# A minibinder against a fungal glutamine amidotransferase domain

The binder covered a broad, largely hydrophobic surface of a glutamine amidotransferase domain-containing protein from Aspergillaceae, made up of strands, neighbouring helices and the loops between them. The binder itself had 65 residues, with two strands followed by two helices.

Target sequence: MRTMCIAVIECDSPIDPVRERLGTYGDMFERLLNSGLRSLKWENKVNLKVTKTSVVDNPVFPSPETYDAILLTGSKWDAFSDSGWIIELTKYVAKIFKETTKLILGICFGHQIIARALGASIGRGSKGWEIAVEPIALSEPGWSLFGKETLVCH

Starting binder sequence: RRDDDERRVLATNGSGISLIYPSDPDDELKNLIRPLLFDVIDGLPELREESEDDEDFFFLFFFFQ

Here is the predicted structure of the unmutated complex.
């Protein structure tokens, strides 16, 4: 039995009617992650722990020692703006990418934050590491191509 | 463990989703997290169906904007 810890970084809050029915973005992803465990038949194999951190009003981020992966949610905010919490989030993601091997998933806004963080890391990279990037235009249910189009630079 | 592999894999799709993971295929935990995250993405439409007539722009914005 392995414990898998996924930290959801909440980059927005649902409007009140949605939050009353579905909870926060963290609660939604926790349900989807548990549904994924059931779909993969991993309930007896994995002990899933999901943490949830809201970072819009208080940009304090979880320490990488507490998780195996982060998940950056979507947001109505512009990922390339100069808002303080967005700058701090971008710095945090760049640091996790540069200093750890943790998995980083970004969705919509979160995807854009990853792109912004990698640009800053590449522009200031002094360690000789390489990043493989391939923008893949996928049709609906195109995730199998996603796995095949994994790139390694050089 | 990160000293074993300085390479990262960035996988992205046209729907605005990115996943960064180390390229070590022998990491048991990493091999579990990756497919789990893909199942999360495939499950997003189910949450939308529960939010009829609502301010469901959040789900569309969240996952398809």
């Amino acid at each position: 039995m392995r414990t898998m810890c996924i930290a959801v970084i909440e980059c927005d809050s649902p409007i009140d009617p949605v939050r009353e029915r579905l909870g926060t973005y963290g609660d939604m992803f926790e349900r989807l992650l548990n549904s994924g465990l059931r779909s993969l038949k991993w309930e007896n194999k994995v002990n899933l722990k999901v943490t949830k951190t809201s970072v819009v009003d208080n940009p304090v981020f979880p320490s990488p020692e507490t998780y195996d992966a982060i998940l950056l949610t979507g947001s109505k905010w512009d990922a390339f703006s100069d808002s303080g919490w967005i700058i701090e989030l971008t710095k945090y993601v760049a640091k996790i990418f540069k200093e750890t091997t943790k998995l980083i998933l970004g969705i919509c806004f979160g995807h854009q934050i990853i792109a912004r963080a990698l640009g800053a890391s590449i522009g200031r990279g002094s360690k000789g590491w390489e990043i493989a990037v391939e923008p893949i235009a996928l049709s609906e249910p195109g995730w199998s191509l996603f796995g095949k189009e994994t790139l390694v630079c050089h | 463990r990160r000293d074993d592999d300085e390479r990262r894999v960035l996988a992205t799709n046209g729907s605005g989703i990115s996943l960064i993971y180390p390229s070590d295929p022998d990491d048991e935990l990493k091999n579990l997290i990756r497919p789990l995250l893909f199942d999360v993405i495939d499950g997003l439409p189910e949450l939308r169906e529960e939010s009829e007539d609502d301010e469901d722009f959040f789900f569309l914005f969240f996952f398809f904007q």

In the starting model, the binder's second strand paired with the target backbone at Ile104, Gly106 and Cys108. Its first helix lay across target Met4, Leu33, Trp42 and Leu103, and its second helix reached target Arg21 and Tyr25.

All structures and changes in binding were computed, not measured in the lab. Each variant was made from, and compared with, the best design up to that point, called the reference. Substitutions always refer to binder residues.

## The strands and their surroundings

Ser18Leu, Ile20Met and Asn31Tyr together were predicted to weaken binding greatly. In the reference, Ser18 had hydrogen-bonded to target His111, while Ile20 sat among target Phe97, Ile104, Ile114 and Leu118. Asn31, in the first helix, had no lasting contact. The variant could not be placed reliably. Losing the serine hydroxyl or trading a branched side chain for flexible methionine might have disturbed the strand pairing, but no substitution was tested alone. The starting design remained the reference.

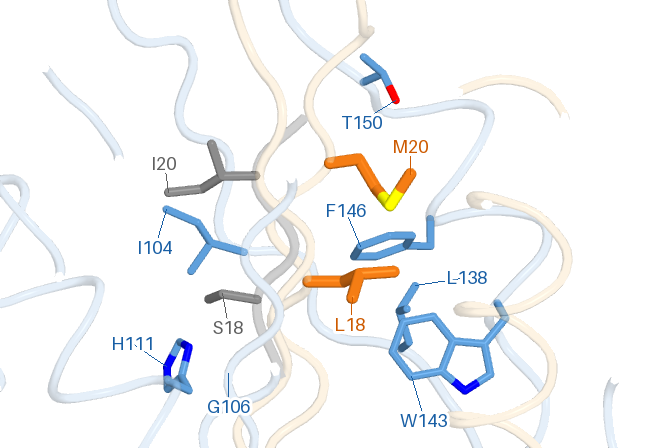
Ile20Met and Ser18Leu laid onto the earlier pose near target Ile104, Gly106 and His111, with old side chains in gray, new ones in orange and target residues in blue. Each close-up shows one of several predicted models, with close polar atoms joined by dashes; the text follows the consensus of the predictions, so the two can differ.

Per the model, Val9Ala probably impaired recognition of the target. Val9, in the first strand, had made no consistent contact with the target, and the variant had no dependable pose, so the contacts did not explain the loss. Alanine favors strands less than valine does, which may have mattered. Valine was kept.

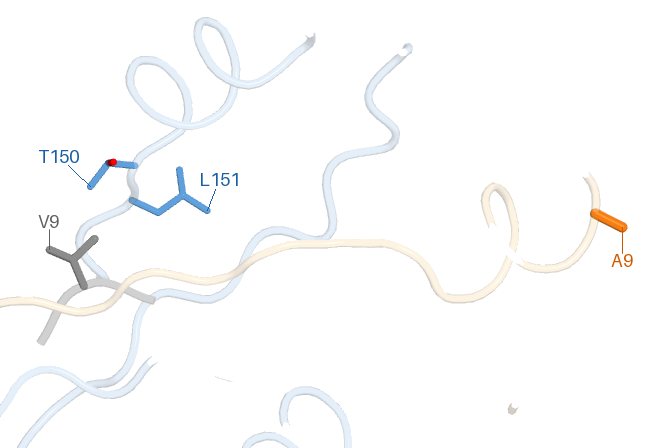
Val9Ala laid onto the earlier pose, with target Thr150 and Leu151.

Next came Val9Leu. It was expected to hurt binding, and its position on the target was also uncertain. Since both a smaller and a larger side chain fared worse, hydrophobic bulk alone seemed an unlikely explanation. Both lacked valine's branch at the beta carbon, which suits an extended backbone. The reference was unchanged.

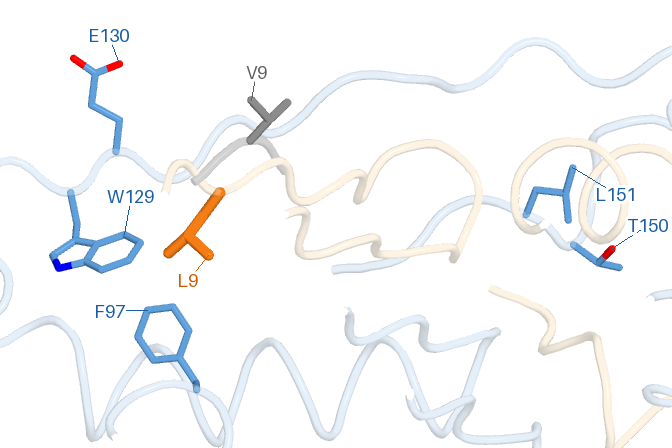
Val9Leu with target Phe97, Trp129, Glu130, Thr150 and Leu151.

## The start of the first helix

Predicted affinity after Leu29Ile: improved. Isoleucine touched the same target residues as leucine had, Arg2, Met4 and Asp68, but the binder shifted. Binder Asp27 gained a salt bridge to target Arg2, while also approaching the like charge of Asp68, and binder Phe38 met target Ile136. The benefit may have come from this reseating, since position 29 found no new partner. The variant became the reference.

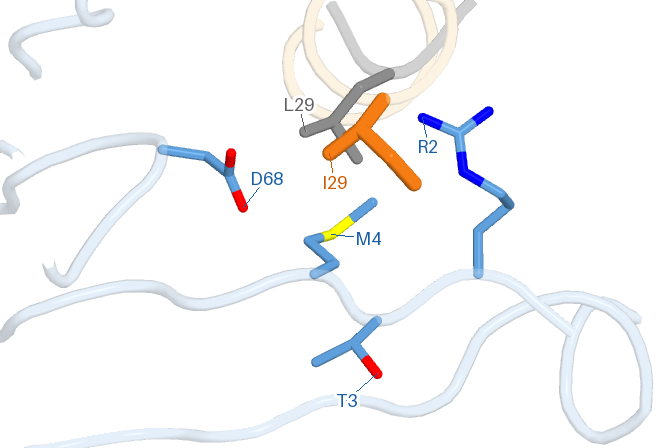
Leu29Ile with target Arg2, Thr3, Met4 and Asp68.

Leu32Phe was predicted to improve binding. Leucine had rested against target Trp42 and Lys45. Phenylalanine kept Trp42, gave up Lys45 and reached Arg2, Met4 and Val46, so the broader ring plausibly filled the space between these side chains better. As the pose adjusted, binder Ile29 moved from target Arg2 to Leu103, binder Arg7 met target Glu130, and Asp27 lost both its salt bridge and its unfavorable neighbour. Phe32 was carried forward with Ile29.

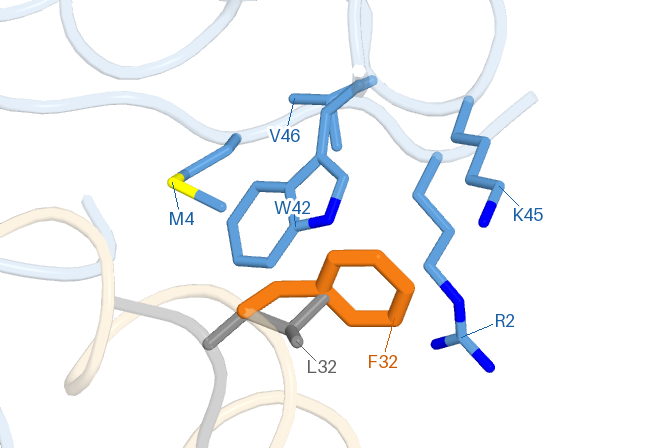
Leu32Phe with target Arg2, Met4, Trp42, Lys45 and Val46.

## Along the strands and the first helix

Per the model, Leu10Val, Asn13Phe and Glu46Asp together probably enhanced recognition. Leu10 had lain against target Ile131 and Val133, with backbone hydrogen bonds to Ala132 and Glu134, whereas Val10 contacted Leu118 instead. Asn13 had only grazed target Ile136 and Phe146, while Phe13 settled against Ile136, a suitable nonpolar partner. Loop position 46 made no steady contact in either form. In the shifted pose, binder Asp39 also hydrogen-bonded to target Ser39, and binder Phe64 reached target Phe29. The gain could not be assigned to one substitution, and all three entered the reference.

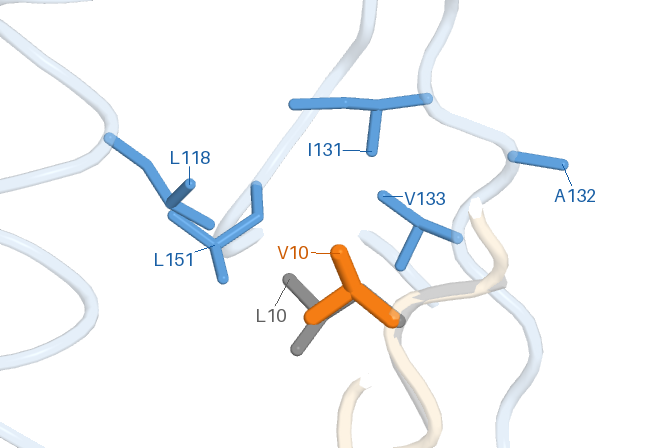
Leu10Val with target Leu118, Ile131, Ala132 and Val133.

The following variant carried Asp42Gly. It was predicted to hurt binding severely, although neither residue had a stable contact with the target. Glycine tends to destabilize helices, so it may have loosened the first helix. Consistent with that, binder Phe32, Leu36 and Asp39 lost their respective contacts with target Arg2, Leu40 and Ser39 as the pose moved. Asp42 was retained.

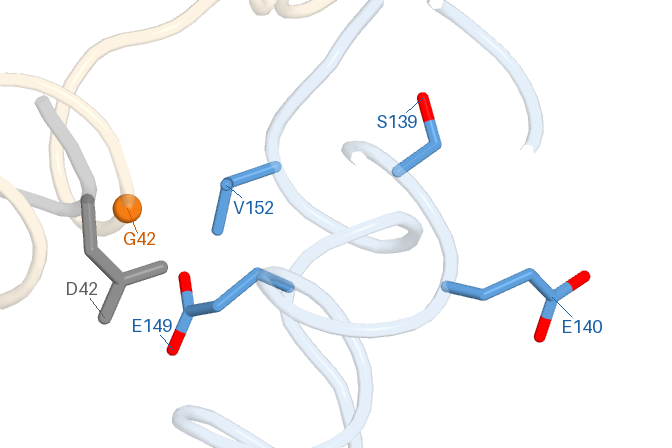
Asp42Gly with target Ser139, Glu140, Glu149 and Val152.

Computed affinity after Ile17Val: essentially unchanged. In the second strand, isoleucine had only brushed target Leu105, Gly106, Ile107 and His111, while valine made firmer contact with Ile107. Both are beta-branched and hydrophobic, which probably made them interchangeable here. The reference kept Ile17.

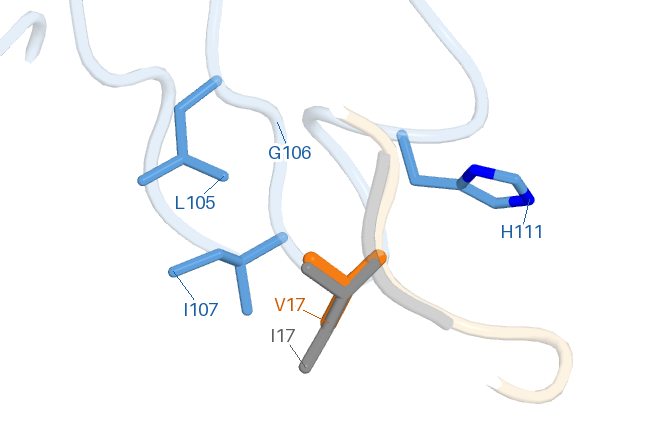
Ile17Val with target Leu105, Gly106, Ile107 and His111.

Leu19Met, Arg34Phe and Pro35Leu together were predicted to weaken binding. Leu19 had packed against target Leu105, but methionine only skimmed it and Ile104. In the first helix, position 34 stayed at the fringe of target Leu103, and position 35 stayed on Trp42. The binder shifted, separating its Ile29 and Leu37 from target Leu103 and its Phe32 from Val46, although other contacts formed. Added hydrophobicity thus brought no net benefit, but the responsible substitution was not isolated. None was kept.

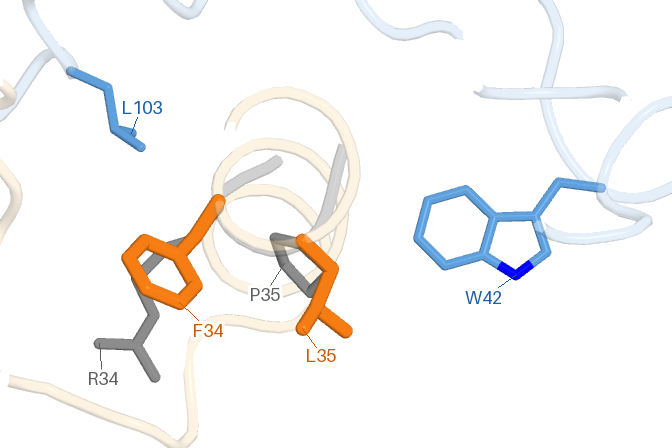
Pro35Leu and Arg34Phe with target Trp42 and Leu103.

Per the model, Val9Ala, now made in the updated reference, probably impaired recognition severely. By this stage Val9 rested on target Glu134, whereas alanine lost that contact and barely reached Glu130. The neighbouring binder Val10 also left target Leu118. Together with the earlier variants at position 9, this suggested that valine supported the shape and placement of the first strand. It stayed in the reference.

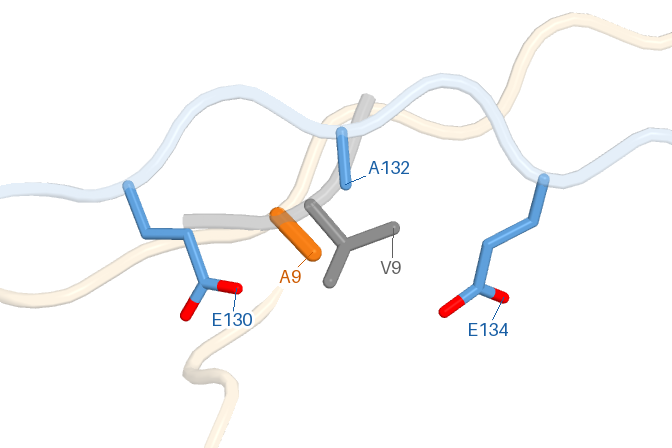
Val9Ala with target Glu130, Ala132 and Glu134.

## The second helix and the wider interface

Then came Phe63Leu. It was not expected to change binding appreciably. Phenylalanine had contacted target Ile15 and Tyr25 and formed a backbone hydrogen bond with Ser75. Leucine held none of these in the shifted pose, suggesting that they had contributed little. Phe63 remained in the reference.

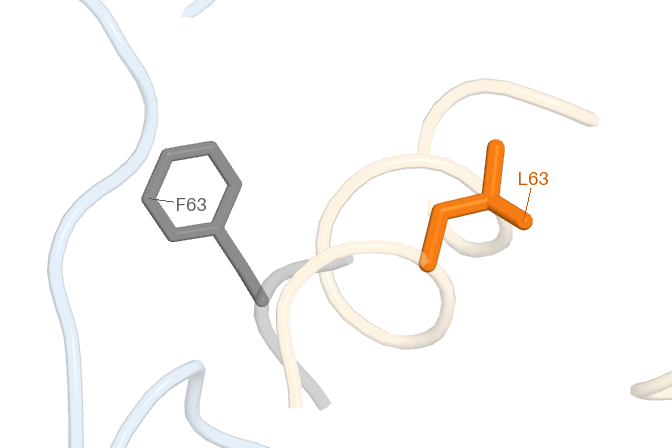
Phe63Leu with the old binder laid onto the new pose and no target residue close enough to be drawn.

Predicted affinity after Tyr21Ile, Asp46Glu and Phe64Ile: reduced. Position 21 stayed against target Leu103, and the restored Glu46 had no steady partner. Phe64 had been surrounded by target Tyr25, Phe29, Thr73, Gly74, Ile107 and Cys108, but isoleucine contacted only Phe109. Elsewhere, binder Val10 left target Leu118 and binder Leu36 left target Leu40, while binder Phe57 gained target Leu22 and Met28. With three substitutions and a moved pose, the loss could not be pinned on the conspicuous change at position 64. The variant was set aside.

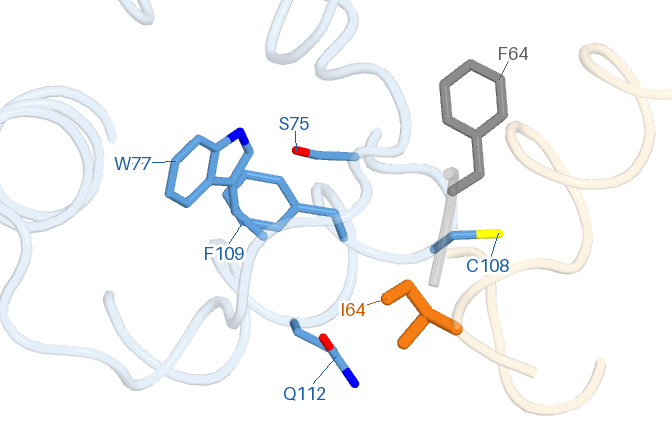
Phe64Ile with the old binder laid onto the new pose, showing target Ser75, Trp77, Cys108, Phe109 and Gln112.

Asp56Asn had no clear effect on predicted binding. Removing the charge replaced a salt bridge to target Arg21 with a hydrogen bond to Tyr25, so one polar contact may have compensated for another. Binder Asp39 also lost its hydrogen bond to target Ser39, which suggested that this bond alone did not account for the earlier losses. Asp56 was kept.

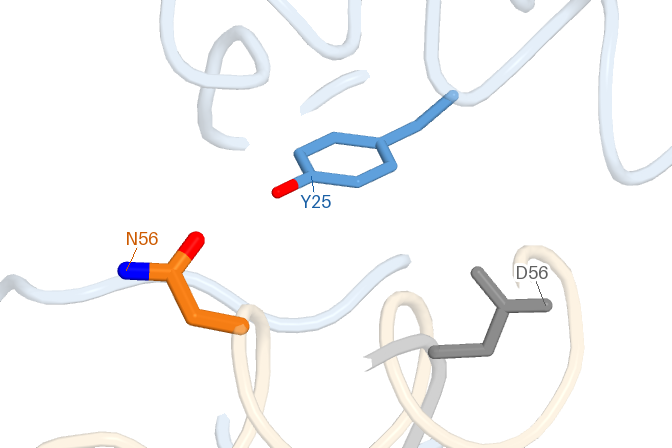
Asp56Asn with the old binder laid onto the new pose, showing target Tyr25.

Per the model, Phe13Pro, Leu19Tyr and Arg48His together probably impaired recognition greatly. Phe13 had packed against target Ile136 and Leu19 against Leu105, while Arg48, in a loop, had only grazed Trp143. No reliable pose emerged. Proline lacks the backbone NH used in strand pairing, and tyrosine may have crowded the leucine site, but these explanations were not tested separately. The reference stood.

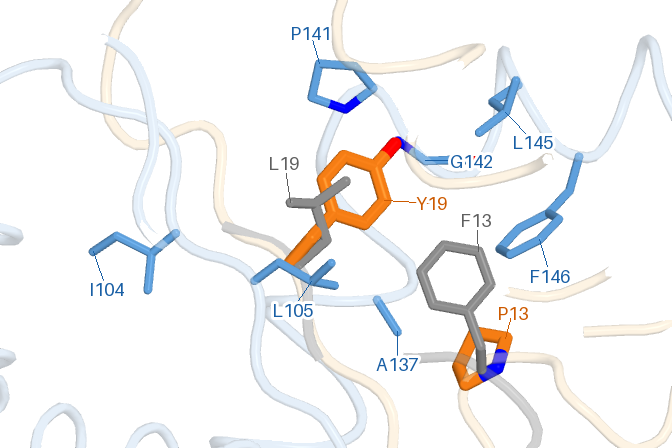
Phe13Pro and Leu19Tyr with target residues including Ile104, Leu105, Leu145 and Phe146.

Another variant combined Leu36Gln, Phe59Tyr and Phe64Trp. It was predicted to hurt binding badly and could not be placed with confidence. Binder Leu36 had nestled among target Met4, Leu33, Gly36, Leu37 and Leu40, a nonpolar site where a glutamine amide would probably be costly to bury. Phe59 had contacted target Val18 and Met28, and Phe64 had occupied the site by target Phe29, so enlarging either ring could also have contributed. None was carried forward.

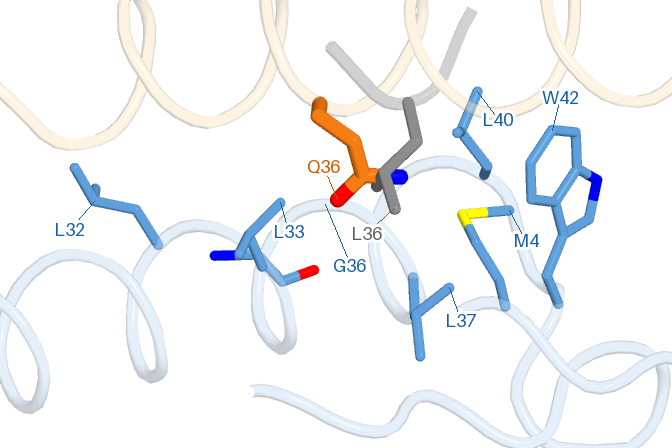
Leu36Gln laid onto the earlier pose, with target Met4, Leu33, Gly36, Leu37 and Leu40.

Computed affinity after Phe64Val: about the same. Valine gave up the ring's extensive packing and only brushed target Cys108. In the shifted pose, binder Ser15 gained a backbone hydrogen bond to target His111 and binder Leu47 met target Leu32, perhaps offsetting the loss. The ring therefore appeared dispensable, which pointed to the accompanying substitutions as possible causes in both earlier variants at this position. The reference was retained.

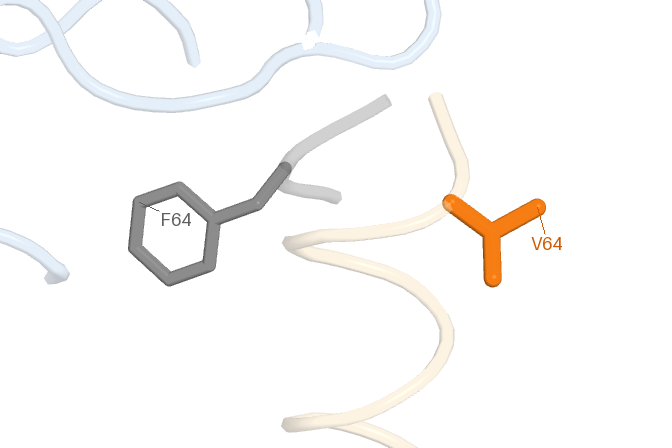
Phe64Val with the old binder laid onto the new pose and no target residue close enough to be drawn.

## What the predictions favored on this surface

The best design carried Leu10Val, Asn13Phe, Leu29Ile, Leu32Phe and Glu46Asp. It had a confidently modelled interface and was predicted to bind far better than the starting design.

Final binder sequence: RRDDDERRVVATFGSGISLIYPSDPDDEIKNFIRPLLFDVIDGLPDLREESEDDEDFFFLFFFFQ

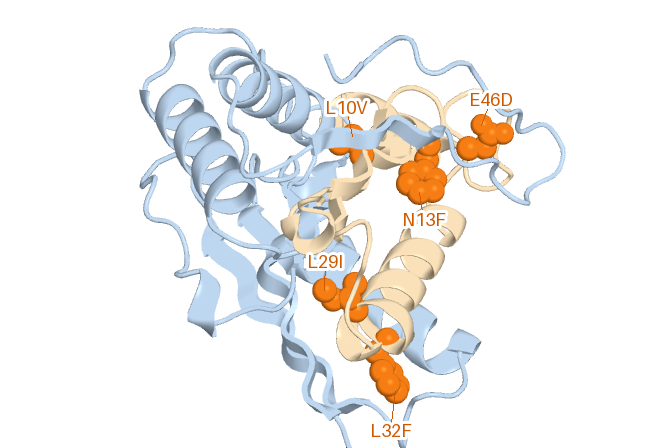
The final complex, with the target in pale blue, the binder in pale orange and side chains that differ from the start as orange spheres.

The predictions favored a binder anchored by its strands and first helix. The clearest preferences were beta-branched valine at position 9, isoleucine at 29 beside target Leu103, and phenylalanine at 32 against target Arg2, Trp42 and Val46. Val10 against target Leu118 and Phe13 against target Ile136 were favored as part of a group with Asp46.

The modelled core also used a small hydrogen-bonding serine at 18 for target His111, and aliphatic side chains at 19, 20 and 36 for the nonpolar patches around target Leu105, Phe97 and Leu33. Variants that altered these positions all fared worse, though always with other substitutions present. Binder positions 17, 56, 63 and 64 each tolerated a single substitution, even where many contacts disappeared.

The predictions argued against glycine at 42 in the first helix and against alanine or leucine at 9. Less directly, they discouraged proline in the first strand and a polar side chain at 36.